The target is FliS from Chromatiales, a flagellar secretion chaperone that binds flagellin before its export. The site considered here is a mostly helical surface that mixes charged and hydrophobic side chains.

Target sequence: MRANPYAQYQSIDLEAKVESASPHGLIGMLYEGFLTRVAQAKAAMLAGNFEQKGINVTKAHNILGGLKDGLNPEHSPELAERLGELYDYCQRRLLDASAQRDAEGFDEVASLIRDIKEAWDAIEPEVAQMAQAS

The binder is a 121-residue nanobody (VHH), which starts as: QLQLVETGGGLVKPGGSLRLSCVVSGFKLSRYPMAWVRQAPGKELEWVSSILAVADRTYYEDSVKGRFTISTDNAKNTLYLQMSSLKPEDTAVYYCARALNLRRGVNADHWGQGTQVTVSS

In silico complex, binder last:
């Protein structure tokens, strides 16, 4: 039996959470992961560690890319369009904030995604699957 | 061709109200931070208010909070600034702009022609 080919790219903690998580919970973990990466990028930048800033910015950007790719417009085309536009803006703003060493830009994108995560966490999992994954 | 066209300026007495409109063509204004920026005679550009409609986020410069309201009509692709309790120091040319970020500053990549607001007794 073949091992999970993606195990080498996941932490033990993330892999365990993925095995137990609903599709709604998986999206919630992506939002949490994004917020963690942005906080780490900001902290690294303020400490002058621009290598670690860049690494965390790249990971945060990739999380938004995955969220965009997971959008399903068939059931809620207006919501999928709004989320896609918001993720696009956050990606643009994140890269600009990193290039300009603008701590307020990191705070802005974190605030936008935190609002979405709060709304996501408050929704029944079955309904949320219709908006994001389905 | 991107266009931003402001209307609604005019002469008003102190304490009065005006509603500025900015009709946008060439892009969906809900996707970008949109701003009102003003310039009083002989002064530098001053950021007034910003909105990111897709996220329902609005921001105001301190001197206009509680008196001005920024909003959009996404179906008409139109940005508004409702101004009330107007003061002589609000006298300026008001510009609609597509901003580069959501808060503070006058950095924008597209500007309208501006509309004059004059508050005078």

Every structure and binding effect here comes from computation, not measurement. Residues are numbered sequentially along each chain, not by an antibody scheme. Each step makes one mutation in the baseline, the best design so far. The first baseline is the starting nanobody, which cannot be placed reliably on the target.

## Step 1: L52Y

Would L52Y, in the binder's CDR2, strengthen its grip on the target? No, the predicted grip weakens. Tyrosine puts a larger, aromatic side chain in place of leucine, but neither design has a trustworthy placement, so contacts cannot explain the loss. L52 stays.

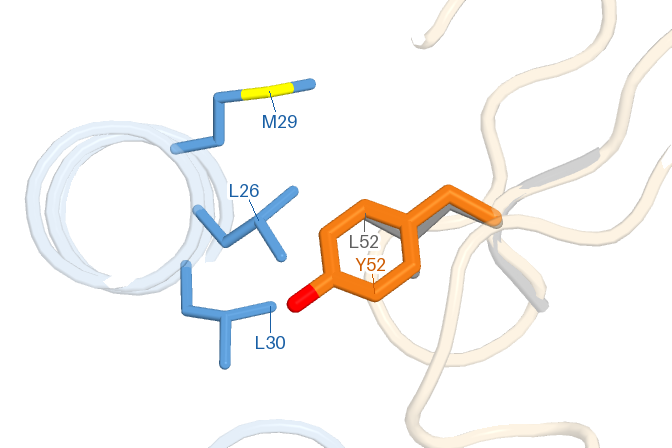
L52Y near target L26, M29 and L30, with the old binder laid onto the new pose, the old side chain gray, the new one orange and target residues blue. Throughout, dashed lines are the polar contacts of just the one model drawn; the discussion ignores those that don't recur across predictions.

## Step 2: R57F

If R57F is introduced in CDR2, does binding go down? Yes, it is predicted to drop. A flexible, positive side chain becomes a hydrophobic ring. The charge may matter, but the binder's position is uncertain before and after, and the baseline keeps R57.

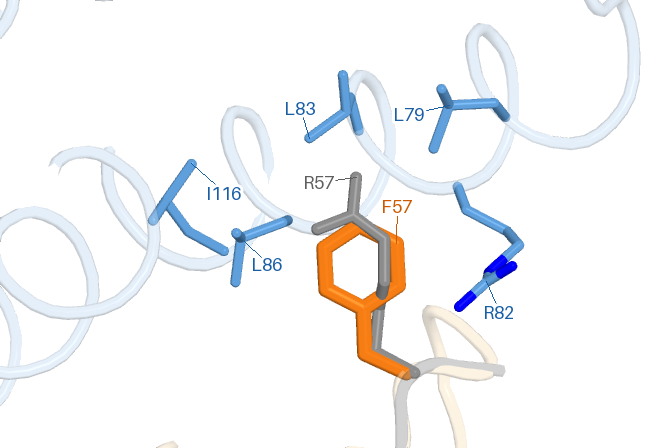
R57F near target L79, R82, L83, L86 and I116, with the old binder laid onto the new pose.

## Step 3: R57N

How is binding affected by R57N? Negatively, the prediction says. Asparagine can form hydrogen bonds but lacks arginine's reach and charge, so polarity alone seems insufficient. There are no dependable contacts to confirm this, and the mutation is dropped.

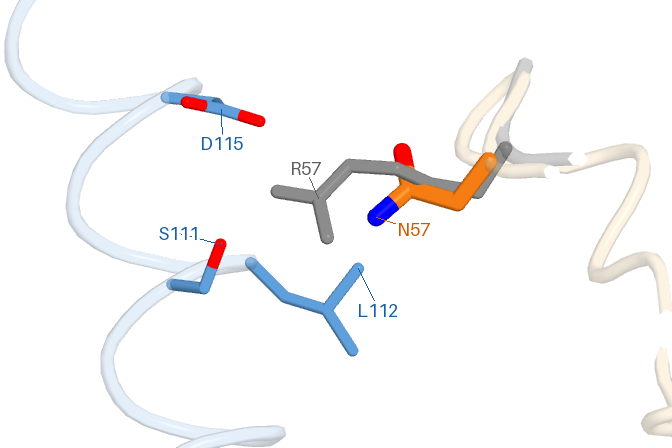
R57N with target S111, L112 and D115.

## Step 4: L52A

Would L52A tighten the binder's hold? No, the modelled hold loosens. Alanine removes most of leucine's hydrophobic surface. The placement remains unresolved, but a larger and a smaller residue have now both fared worse than L52, which stays.

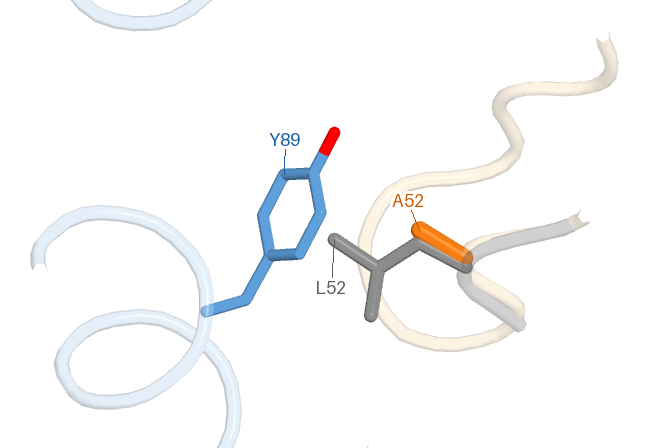
L52A near target Y89, with the old binder laid onto the new pose.

## Step 5: R57Y

Does binding fall with R57Y? Yes, computed binding falls. Tyrosine offers both a ring and a hydroxyl, yet, like phenylalanine and asparagine, it carries no positive charge. With no reliable complex to inspect, that explanation is tentative. The baseline is unchanged.

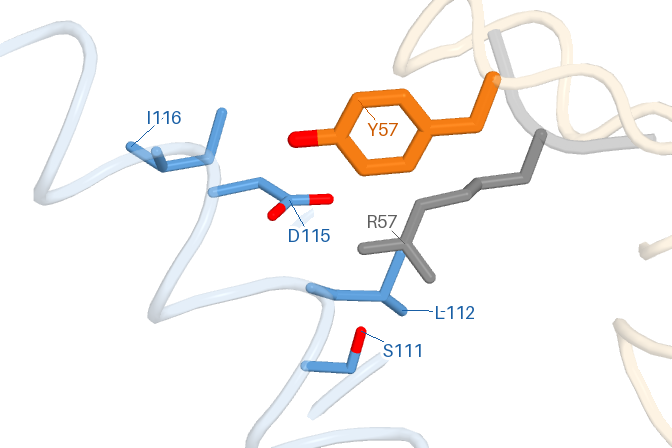
R57Y with target S111, L112, D115 and I116.

## Step 6: N101D

How is binding affected by N101D, in CDR3? It isn't, really, as far as the prediction shows. Aspartate keeps roughly asparagine's shape and adds a negative charge. Neither version settles convincingly on the target, and N101 is retained.

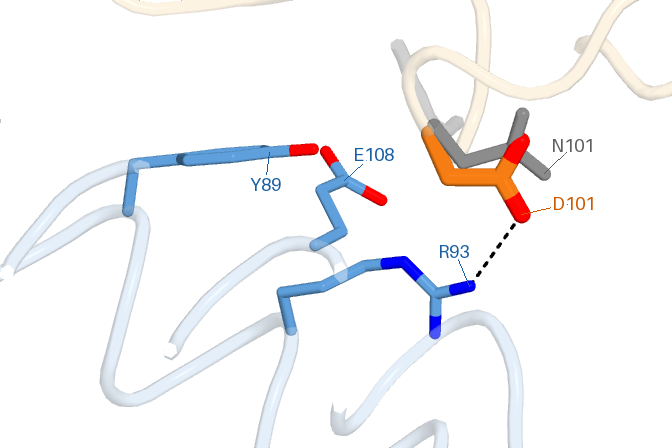
N101D with target Y89, R93 and E108.

## Step 7: P33A

Would P33A, in CDR1, strengthen the grip? Yes, it strengthens predicted binding, and the binder now has a credible position on the target. A33 only grazes target Y89, which hardly explains the gain. Proline restricts the backbone and lacks an amide hydrogen, so replacing it may let the loop sit more favorably. P33A joins the baseline.

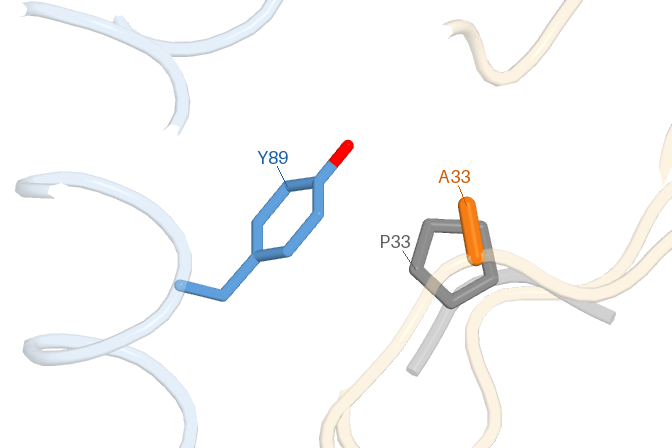
P33A with target Y89.

## Step 8: L100R

If CDR3 takes L100R, does binding go down? No, it is predicted to go up. Leucine makes only glancing contact with target R93. With arginine there is a backbone hydrogen bond to R93 and a salt bridge to target D96. A long, positive side chain probably suits this charged patch better than a little-used hydrophobic one. The baseline now carries P33A and L100R.

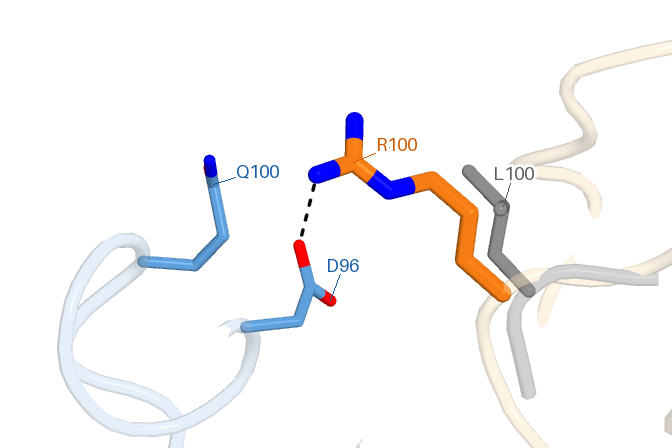
L100R with target D96 and Q100.

## Step 9: V54Y

What does V54Y, in CDR2, do to binding? It lowers predicted binding sharply. V54 nestles against target R82, E85 and L86, with a backbone hydrogen bond to R82. With tyrosine, the binder can no longer be placed with confidence. The ring is probably too large for a space that fits valine, and V54 stays.

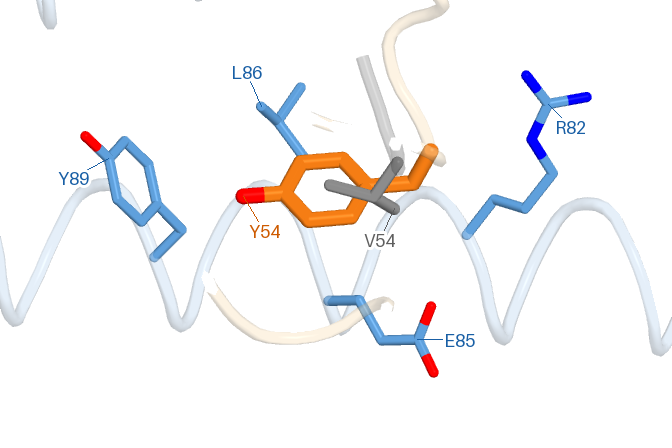
V54Y with target R82, E85, L86 and Y89.

## Step 10: L52D

Would L52D improve the binder's hold? No, the computed hold is far weaker. In the baseline, L52 rests against target Y89 and L112, and with aspartate the whole placement becomes uncertain. Burying a charge against these side chains would cost it its surrounding water and sacrifice hydrophobic contact, a likely reason for the loss. The mutation is discarded.

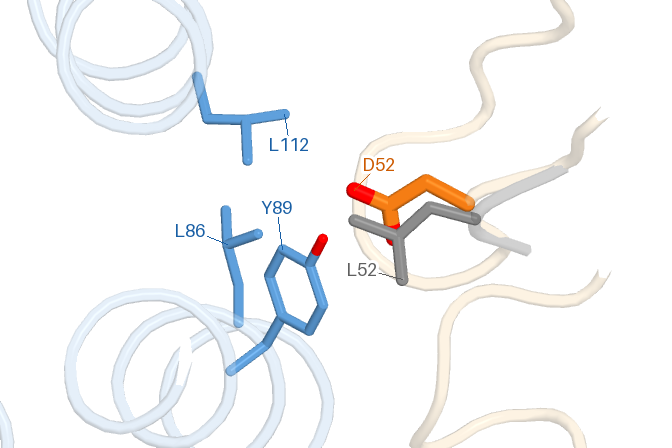
L52D near target L86, Y89 and L112, with the variant laid onto the earlier design's pose.

## Step 11: L52F

Does binding drop with L52F? Yes, it drops steeply in the model. Phenylalanine is hydrophobic too, yet leucine's fit against target Y89 and L112 gives way to an unreliable complex. Together with the tyrosine, alanine and aspartate results, this suggests that size and shape matter as well as hydrophobicity. L52 remains.

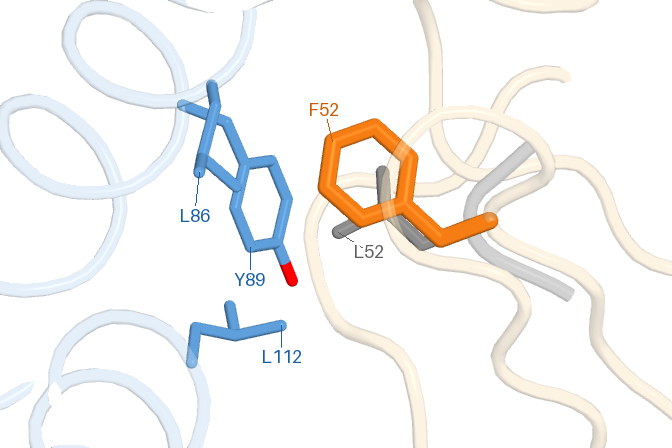
L52F with target L86, Y89 and L112.

## Step 12: V54W

How is binding affected by V54W? Very negatively, by prediction. Valine's close fit against target R82, E85 and L86 is replaced by no dependable arrangement. Tryptophan is bulkier still than tyrosine, so crowding could explain both results. The baseline keeps V54.

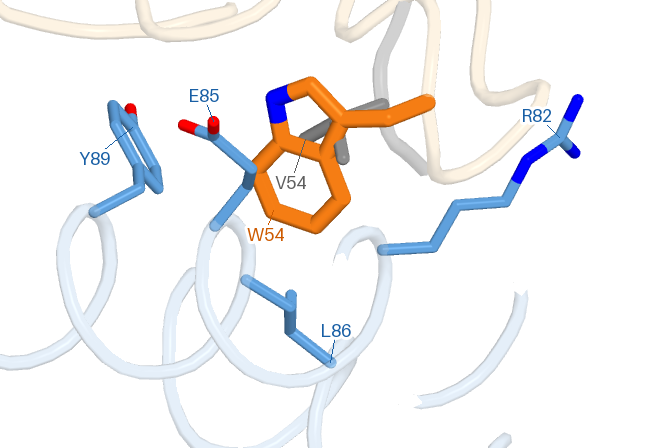
V54W with target R82, E85, L86 and Y89.

## Step 13: R57Y

Would R57Y strengthen the grip now that P33A and L100R are present? No, it greatly weakens the predicted grip, and the binder's position becomes doubtful.

This time the baseline shows what arginine does. R57 hydrogen-bonds to the backbone and side chain of target S111, lies against S111 and L112, and forms a salt bridge with D115. Tyrosine, phenylalanine and asparagine all lack its combination of reach and charge, which plausibly accounts for the earlier losses too. R57 stays.

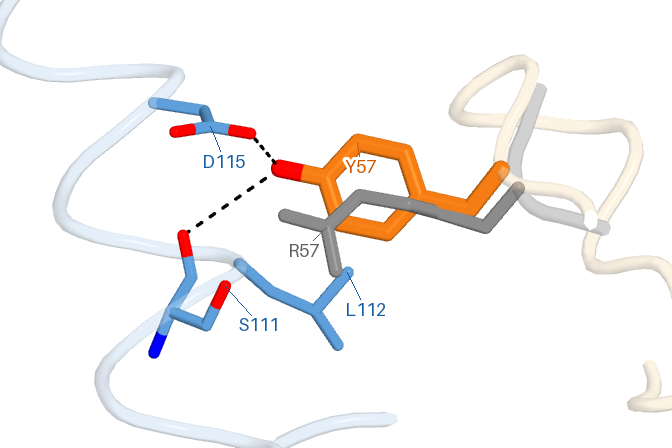
R57Y with target S111, L112 and D115.

## Step 14: R31G

If R31G is introduced in CDR1, does binding go down? No, predicted binding rises by a large margin. R31 forms salt bridges with target E81 and E85, leans on E85 and makes a backbone hydrogen bond to R92. Glycine keeps only the backbone bond, but its neighbors gain contacts: binder K28 forms a salt bridge with target E85, and binder S30 hydrogen-bonds to the same glutamate.

Removing the arginine may clear room for these neighbors, or glycine may allow a more comfortable loop shape. Either way, a residue with attractive contacts need not be the best choice for its loop. R31G joins the baseline.

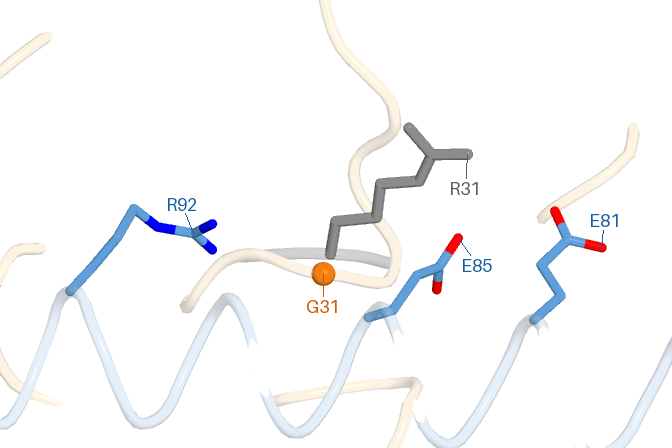
R31G with target E81, E85 and R92.

## Step 15: S30G

How does binding respond to S30G? It holds roughly steady in the prediction. Serine's hydrogen bond to target E85 gives way to a faint contact from glycine, and binder K28 loses its salt bridge to E85.

The contacts do not explain why this costs so little. The result does suggest that these bonds are not the main source of the gain from R31G. The baseline keeps S30.

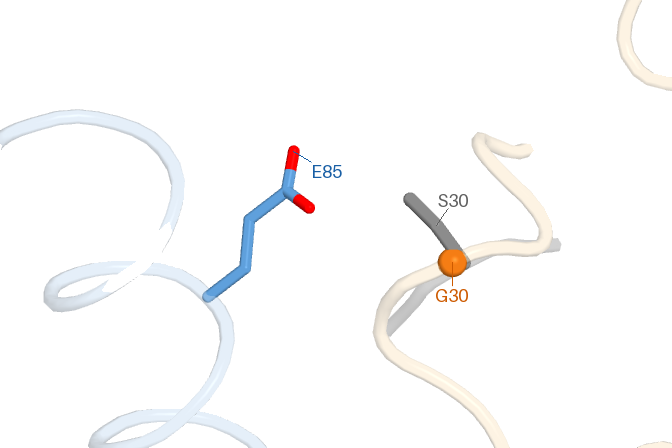
S30G with target E85.

## The resulting design

The best design carries P33A, L100R and R31G. It is predicted to bind far better than the start, and its interface is modelled with confidence.

Final sequence: QLQLVETGGGLVKPGGSLRLSCVVSGFKLSGYAMAWVRQAPGKELEWVSSILAVADRTYYEDSVKGRFTISTDNAKNTLYLQMSSLKPEDTAVYYCARARNLRRGVNADHWGQGTQVTVSS

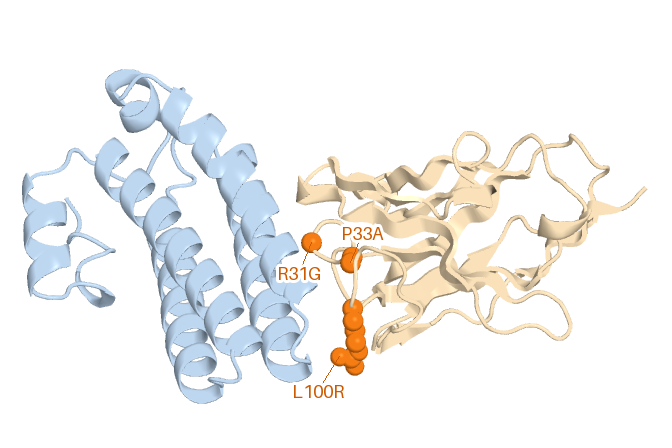
The whole final complex, with the target pale blue, the binder pale orange and the side chains that differ from the start as orange spheres.

## What this target wants

In CDR2, the predictions favor leucine at 52 against target Y89 and L112, and a compact valine at 54 against target R82, E85 and L86. They also favor a long, positive arginine at 57, reaching target S111, L112 and D115.

In CDR1, they favor small residues: glycine at 31, whose backbone bonds to target R92, and alanine at 33, which in the final model rests on target Y89. Between them, binder Y32 lies against target R92. Binder K28 pairs with target E81 and E85, and binder S30 bonds to E85, although the links to E85 appear dispensable.

In CDR3, they favor arginine at 100 opposite target D96. Binder N101 hydrogen-bonds to target R93 and binder L102 contacts target E108, but these steps do not establish that either is required.

The predictions argue against aromatic rings at binder positions 52, 54 and 57, against alanine or aspartate at 52, and against losing the charge at 57. They also disfavor the original arginine at 31, proline at 33 and leucine at 100.